Target, a tetratricopeptide repeat protein from Clostridium (possibly a single domain of it): MEKLILDNELSKVIHDLMHESNKEYNEGKYDKVIEILKKAWLKLPNPKENYSESYHLAQSICEAYILINNFEEAKKWSNEFSRCATFRIDSGERYFLAAKVLFGLERFDMAQKYFAVANKMSDGRCFEDEDDKYINFFKKSIIKD

Starting minibinder, 76 residues: MEREFIVETADGRRRVPVRLSEEEFDRLTPEELRERIREAFRRAGLSEEDFERFSAQVGGMNPRRFRREIRHKLFR

Folding the sequences together gives this model.
């Protein structure tokens, strides 16, 4: 996959929107975060997945949907995220985000499998600084008979 | 050991050197890490605005994602 670079003017517009979304994130206004980040997503040229910004936008949109418990939309964006910026070395981030979505959907068998893959790829680091519910779930799931 | 990462700014690509071992990284709190990276931006001649825009790109004010992205850039 070839990495494409935004021209300076479009880069500024998209990065300004990402900066704006952070203000809403810090105020817990996750619906506004989604709105702003989707505006930035729409401004990405095709093929969107060839721009590094697509990785961060899709990940952020998905995480915002997780925070508002809209796991059906989160699943769509985790799928989108998996296709973004594949020139980037992956240490399990795509599997881990998908696992969080599956956990929220209460698809626990699949969530365990995806967490296991992410855990192996990251040598355990994928759970760092995440909500403890995910690592607690994972630890209990591997102890079963 | 000195590591570095590339930051894309409005004026082009810039190098940001960071003196930080992976062991030291693991000992820092997310807030301490953020300040260490802010200082690295300053030393590289980048503005506070440049740092805030970079921070927004990689995780914004979310310390969990910011820390994860910095690890990826420095130690992947």
């Amino acid at each position: 996959m070839e990495k494409l670079i935004l021209d300076n003017e479009l880069s500024k517009v998209i990065h300004d929107l990402m900066h704006e979304s952070n203000k809403e994130y810090n105020e817990g206004k996750y619906d506004k975060v989604i709105e702003i980040l989707k505006k930035a997503w729409l401004k990405l040229p095709n093929p969107k997945e060839n721009y590094s910004e697509s990785y961060h936008l899709a990940q952020s949109i998905c995480e915002a949907y997780i925070l508002i418990n809209n796991f059906e939309e989160a699943k769509k964006w985790s799928n989108e995220f998996s296709r973004c910026a594949t020139f980037r070395i992956d240490s399990g981030e795509r599997y881990f985000l998908a696992a969080k979505v599956l956990f929220g959907l209460e698809r626990f068998d699949m969530a365990q499998k995806y967490f296991a893959v992410a855990n192996k790829m990251s040598d355990g680091r994928c759970f760092e600084d995440e909500d403890d519910k995910y690592i607690n779930f994972f630890k209990k799931s591997i102890i079963k008979d | 050991m000195e590591r570095e990462f590339i930051v894309e700014t409005a004026d082009g690509r810039r190098r940001v050197p960071v003196r930080l071992s992976e062991e030291e990284f693991d000992r820092l709190t997310p807030e301490e890490l953020r300040e260490r990276i802010r200082e690295a931006f300053r030393r590289a001649g980048l503005s506070e605005e440049d740092f805030e825009r970079f921070s927004a790109q990689v995780g914004g004010m979310n310390p969990r994602r910011f820390r994860r992205e910095i690890r990826h850039k420095l130690f992947r």

The target site was mostly helical. It included a histidine-rich stretch (His15, Asp16, Met18, His19), a polar patch (His56, Gln59, Ser60, Glu63), a loop bearing Arg88 and an acidic loop from Glu128 to Glu130. Binder helix 3 faced the first of these, and the arginine-rich helix 4 reached the others.

All structures and binding effects described here were computed, and none was measured experimentally. Each mutant of the binder was compared with the best design up to that point, called the parent sequence.

## Mutant 1: E52H+R65N

Binder Glu52 rested against target His19, while binder Arg65 contacted target Gln59, hydrogen-bonded to Ser60 and formed a salt bridge with Glu63. E52H+R65N was predicted to diminish binding, and the mutant could not be placed reliably on the target. A short, neutral asparagine cannot form that salt bridge, a plausible cost, although E52H may also have contributed.

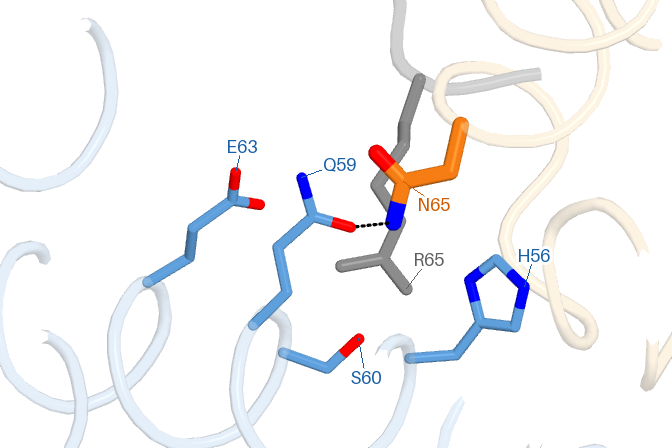
R65N near target His56, Gln59, Ser60 and Glu63, with the old side chain in gray, the new one in orange and target residues in blue. Dashes in these pictures mark polar contacts in a single prediction; the discussion ignores those that don't recur across predictions.

## Mutant 2: Q57V

Gln57, in binder helix 3, lay against target His15 and hydrogen-bonded to it. With Q57V, computed binding went up, and the mutant became the parent sequence. Valine touched both His15 and Met18 of the target. The added nonpolar contact apparently outweighed the loss of the hydrogen bond and of a salt bridge between binder Arg67 and target Asp129.

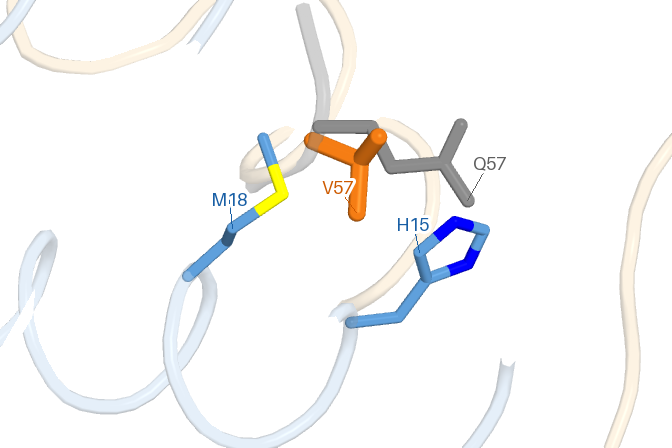
Q57V beside target His15 and Met18.

## Mutant 3: R64L+R65L

In helix 4, binder Arg64 leaned on target Asp129, and binder Arg65 bonded to target Gln59, Ser60 and Glu63. R64L+R65L was expected to reduce affinity. Leu64 only grazed Asp129, and Leu65 kept just a contact with Gln59. Leucine offers neither charge nor side-chain hydrogen bonds, so it probably suited this acidic surface poorly.

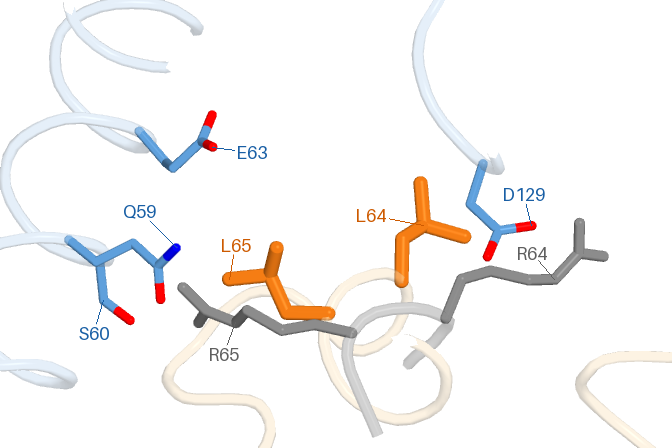
R64L+R65L with target Gln59, Ser60, Glu63 and Asp129.

## Mutant 4: A56R+R65M

Binder Ala56 sat against target His19 and Asn22, and binder Arg65 held its polar network around target Glu63. A56R+R65M scored below the parent sequence and yielded no dependable model of the complex. Arginine may have crowded the space that alanine occupied, while methionine has much of arginine's reach but no charge. The two effects could not be separated.

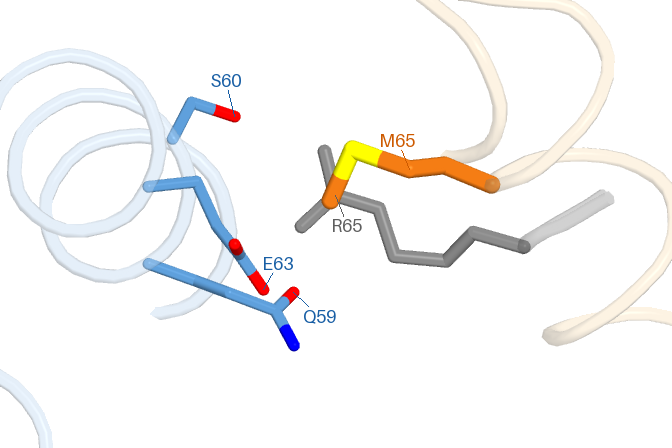
R65M near target Gln59, Ser60 and Glu63.

## Mutant 5: E69D

Glu69, in binder helix 4, touched target His56 and formed a salt bridge with target Arg88. Computed binding went down with E69D, and the binder's position became uncertain. Aspartate keeps the charge but is one methylene shorter and less favorable in a helix, so reach or helix stability probably mattered.

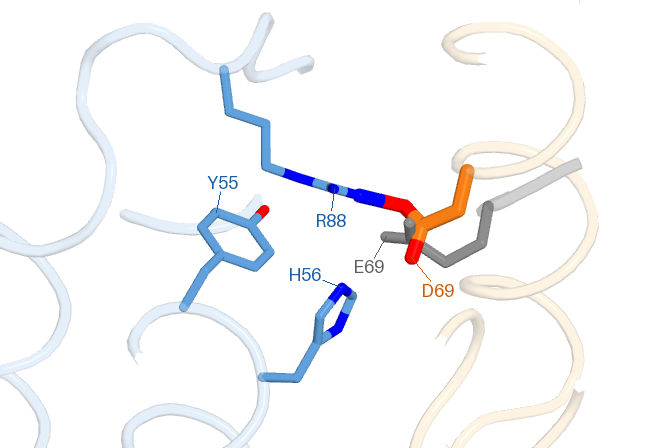
E69D with target Tyr55, His56 and Arg88.

## Mutant 6: E8M

Glu8, on the binder's first strand, contacted target His15. E8M was predicted to boost binding and was carried forward. Methionine spread across target Asn8, Ser11 and His15, suggesting that a flexible, uncharged side chain covered this surface better. Elsewhere, binder Arg68 gained a salt bridge with target Glu93, though binder Arg64 came near the like charge of target Lys100.

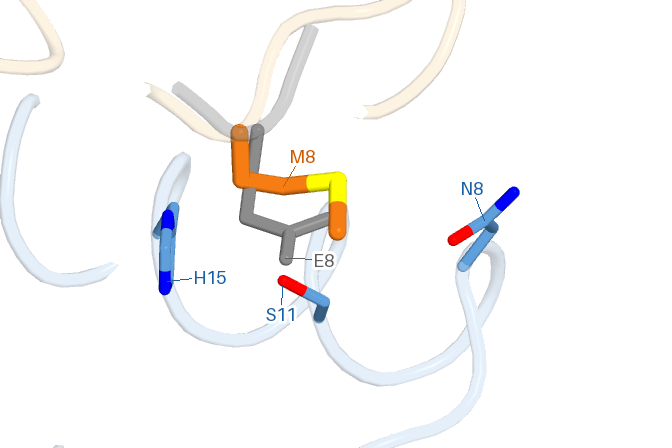
E8M beside target Asn8, Ser11 and His15.

## Mutant 7: V58I+K73Q

Binder Val58, in helix 3, only brushed target His56, and binder Lys73, in helix 4, had no persistent target contact. V58I+K73Q scored above the parent sequence and replaced it. Neither new residue added a contact, so any benefit was probably indirect. Binder Arg64 left target Lys100 and hydrogen-bonded to the Asp129 backbone, and binder Arg67 regained its bridge to Asp129. Binder Arg68 bonded to the target Glu128 backbone while losing its packing against Glu93.

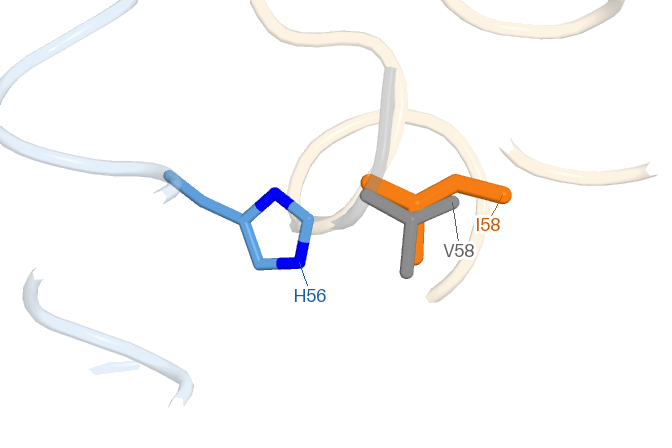
V58I next to target His56.

## Mutant 8: R53I+V57Q

Binder Arg53 lay across target His15 and His19 and paired with Asp16, while binder Val57 touched target His15 and Met18. R53I+V57Q was expected to reduce affinity sharply, and no trustworthy binding mode emerged. The pair removed a charge partner for Asp16 and reversed the favorable Q57V mutation, probably weakening the hold of helix 3 at two points.

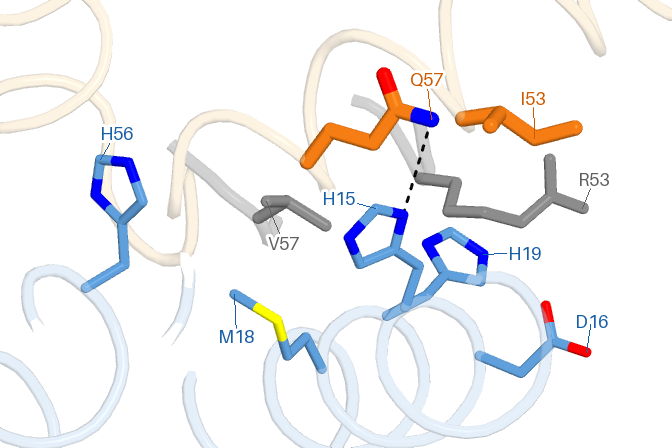
R53I+V57Q with target His15, Asp16, Met18, His19 and His56.

## Mutant 9: E52Q+I58K

Binder Glu52 and Ile58 made only marginal contact with target His19 and His56, respectively. With E52Q+I58K, computed binding fell steeply. Both new residues remained marginal. Binder Arg64 lost contact with target Glu130, and the backbone of binder Gly60 gained a hydrogen bond to target Asn22. These small shifts did not explain so large a drop.

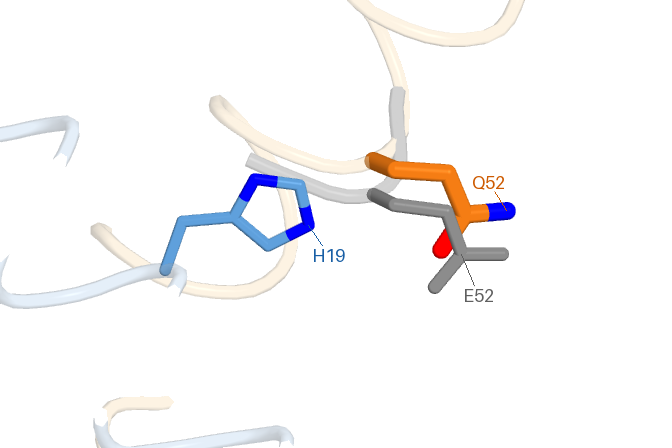
E52Q beside target His19.

## Mutant 10: A56P+H72Q

Binder Ala56 fitted against target His19 and Asn22, and binder His72, in helix 4, rested on target Arg88. A56P+H72Q scored far below the parent sequence, with no reliable placement of the binder. Proline lacks the backbone amide hydrogen that a helix needs and may have distorted helix 3, although the share due to H72Q was unknown.

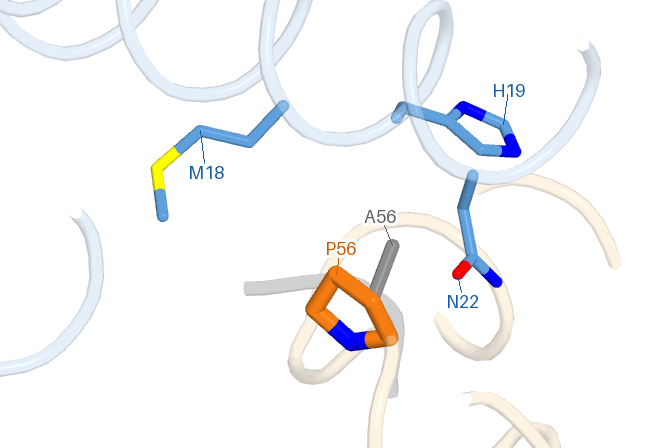
A56P, overlaid on the parent pose, with target Met18, His19 and Asn22.

## Mutant 11: N62D

Asn62, in the binder loop before helix 4, lightly touched target Glu63 and Glu130. N62D was predicted to diminish binding. Aspartate contacted and hydrogen-bonded to target Tyr25, and the binder Ile58 backbone bonded to target His56. However, binder Met8, Val57 and Arg64 each lost an interaction, and binder Arg53 approached the positive target Lys12. A negative charge near two glutamates may have shifted the binder unfavorably.

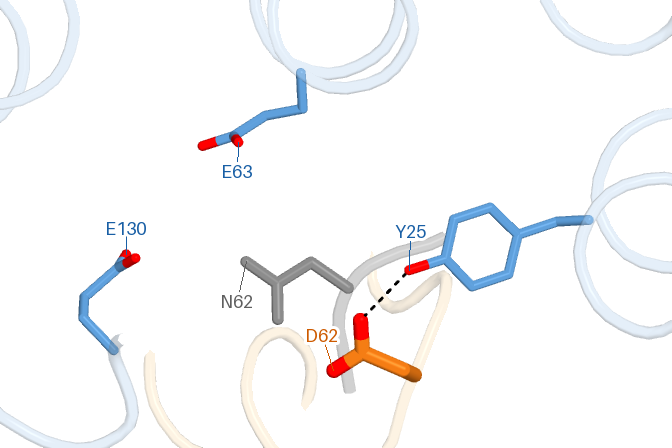
N62D among target Tyr25, Glu63 and Glu130.

## Mutant 12: M8E+E69D

Binder Met8 covered target Asn8, Ser11, Lys12 and His15, and binder Glu69 engaged target His56 and Arg88. M8E+E69D was expected to reduce affinity greatly, and the modelled complex was unreliable. Glu8 and Asp69 had each been the poorer option in single comparisons, so both probably contributed.

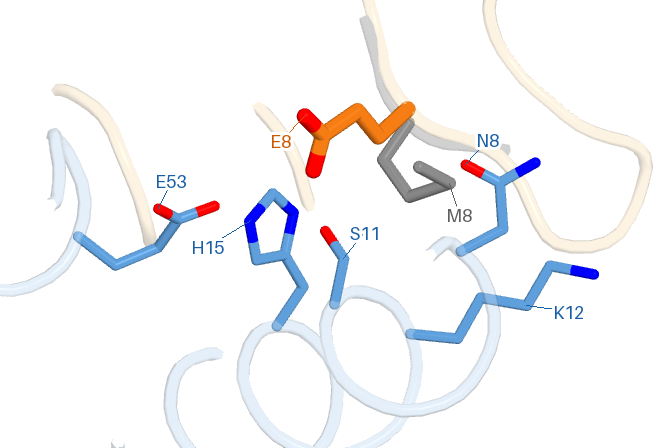
M8E, overlaid on the parent pose, with target Asn8, Ser11, Lys12, His15 and Glu53.

## Mutant 13: R53Q+I58L

Binder Arg53 spanned target His15 and His19 and formed a salt bridge with Asp16, while binder Ile58 skimmed target His56. Computed binding went down markedly with R53Q+I58L. Gln53 kept both histidine contacts but offered Asp16 only a hydrogen bond, and Leu58 stayed peripheral. Binder His72 gained a hydrogen bond to target Arg88, but binder Arg67 lost its bridge to target Asp129. The lost charge pairs were a likely cause, though I58L was not excluded.

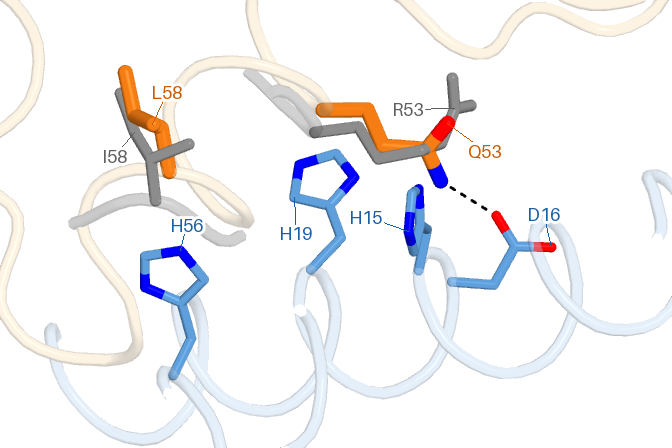
R53Q+I58L with target His15, Asp16, His19 and His56.

## Mutant 14: R64H+H72Q

Binder Arg64 lay along target Asp129 and Glu130, bonding to the Asp129 backbone, and binder His72 contacted target Arg88. R64H+H72Q scored below the parent sequence. His64 touched and hydrogen-bonded to Asp129 but missed Glu130, and Gln72 only grazed target Arg88 and Ile89. Binder Arg67 and Arg68 also lost interactions with the acidic loop, which a shorter, mostly neutral histidine may have held less well.

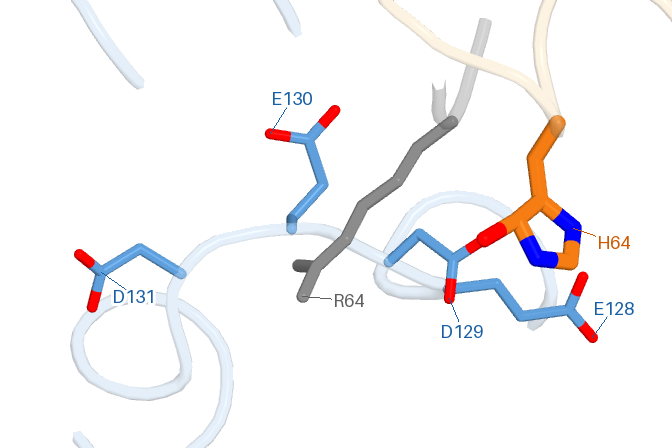
R64H near target Glu128, Asp129, Glu130 and Asp131.

## Mutant 15: N62V

Binder Asn62 sat at the fringe of target Glu63 and Glu130. N62V was predicted to diminish binding substantially. Valine pressed against Glu63, while binder Arg67 and Arg68 lost interactions with target Glu128, Asp129 and Glu130. Since aspartate had also fared poorly, this position seemed to need a neutral polar residue, perhaps to help position helix 4.

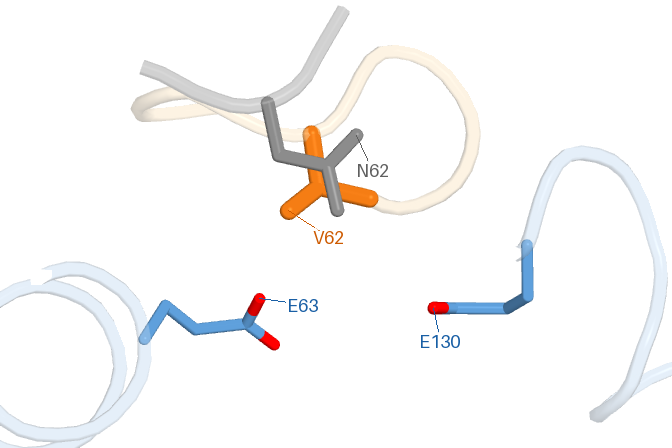
N62V with target Glu63 and Glu130.

## Mutant 16: F25L+M61G

Phe25, in binder helix 1, had no lasting target contact, whereas binder loop residue Met61 lay against target Tyr25, Ser60 and Ala64. F25L+M61G was expected to enhance affinity and became the parent sequence. Leu25 stayed off the target, and the Gly61 backbone hydrogen-bonded to target Asn22. Binder Asp26 gained a salt bridge with target Arg125, and binder Glu49 and Ile58 settled against target His19 and His56, respectively. Binder Arg64 and Arg68 gave up some acidic-loop interactions. The binder may have reseated, though neither mutation could be credited alone.

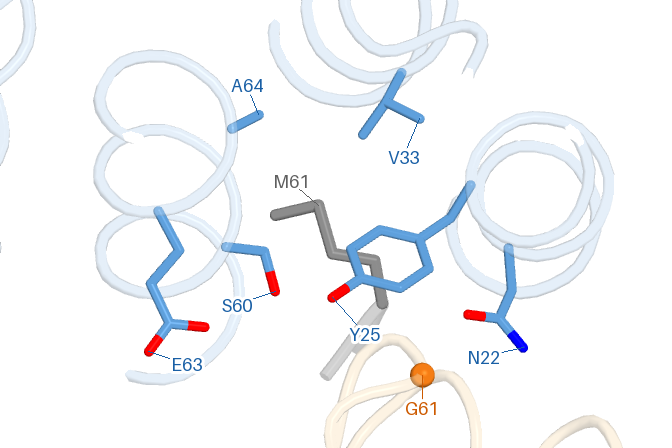
M61G among target Asn22, Tyr25, Val33, Ser60, Glu63 and Ala64.

## Mutant 17: M8P+H72Q

Binder Met8 touched target Asn8, Lys12 and His15, and binder His72 leaned on target Arg88. With M8P+H72Q, computed binding went down. Pro8 kept only His15, and Gln72 merely brushed target Arg88 and Ser91. Binder Ala10 and Arg13 lost their hydrogen bonds to target Lys12, Leu6 and Asn8. Proline may have disturbed the strand that positioned them, in addition to any cost of H72Q.

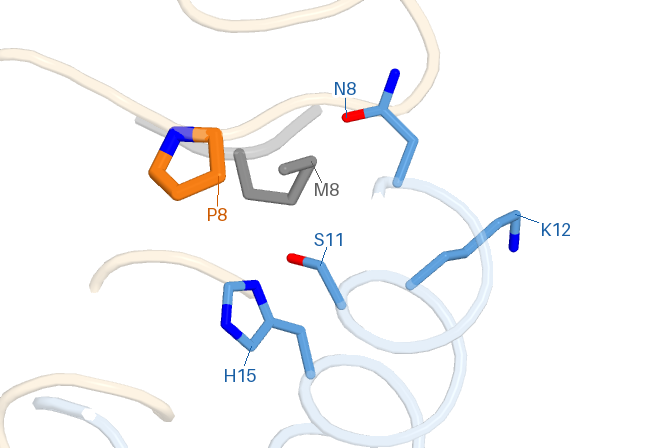
M8P beside target Asn8, Ser11, Lys12 and His15.

## Mutant 18: R65Y+R76Q

Binder Arg65 hydrogen-bonded to target Gln59 and Ser60 and paired with Glu63, while the binder's terminal Arg76 rested on target Ile89. R65Y+R76Q scored far below the parent sequence. Tyr65 touched Gln59 and hydrogen-bonded to Glu63, but lost Ser60 and the salt bridge, and Gln76 hardly reached Ile89. Binder Met8 and Ala10 also lost interactions. A neutral ring was probably a poor substitute for arginine's charge and multiple hydrogen-bond donors.

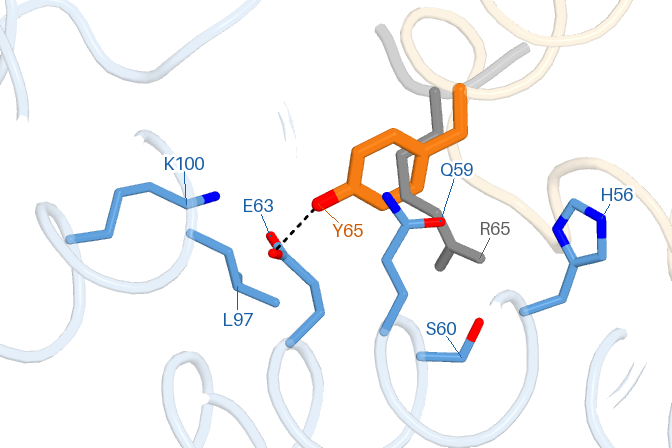
R65Y with target His56, Gln59, Ser60, Glu63, Leu97 and Lys100.

## Final design and target preferences

The best design was mutant 16: MEREFIVMTADGRRRVPVRLSEEELDRLTPEELRERIREAFRRAGLSEEDFERFSAVIGGGNPRRFRREIRHQLFR

It carried E8M+F25L+Q57V+V58I+M61G+K73Q, had a confidently modelled interface and was predicted to bind far better than the starting design.

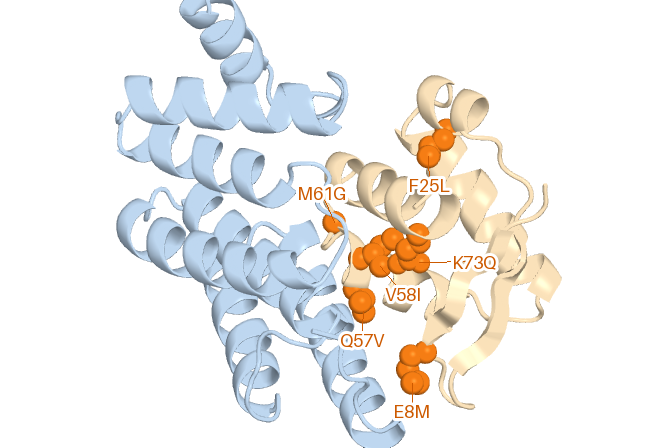
The final complex, with the target in pale blue, the binder in pale orange and side chains that differ from the start as orange spheres.

The predictions favored nonpolar side chains around target His15: methionine at binder position 8 and valine at 57, which also reached target Met18. Each was supported by a single mutation. Nearby, they favored a small binder Ala56 against target His19 and Asn22, and binder Arg53 as a partner for target Asp16. Binder Ile58 and Gly61 belonged to the favored combination, but were introduced only alongside other mutations.

Along helix 4, the predictions favored long, charged side chains. In the final model, binder Arg64 paired with target Glu93 and Glu130, Arg65 with Glu63, Arg67 with Asp129, Arg68 with Glu93 and Arg71 with Glu128. Binder Glu69 supplied the opposite charge for target Arg88, which binder His72 also touched. Every mutant that replaced binder Arg53, Ala56, Arg64, Arg65 or His72 had lower computed binding, although each carried a second mutation.

The clearest changes to avoid, on these predictions, were shortening binder Glu69 to aspartate and replacing the neutral, polar binder Asn62 with an acidic or hydrophobic residue. Paired mutations also argued against proline at binder positions 8 and 56, and against removing positive charge opposite the target's acidic residues.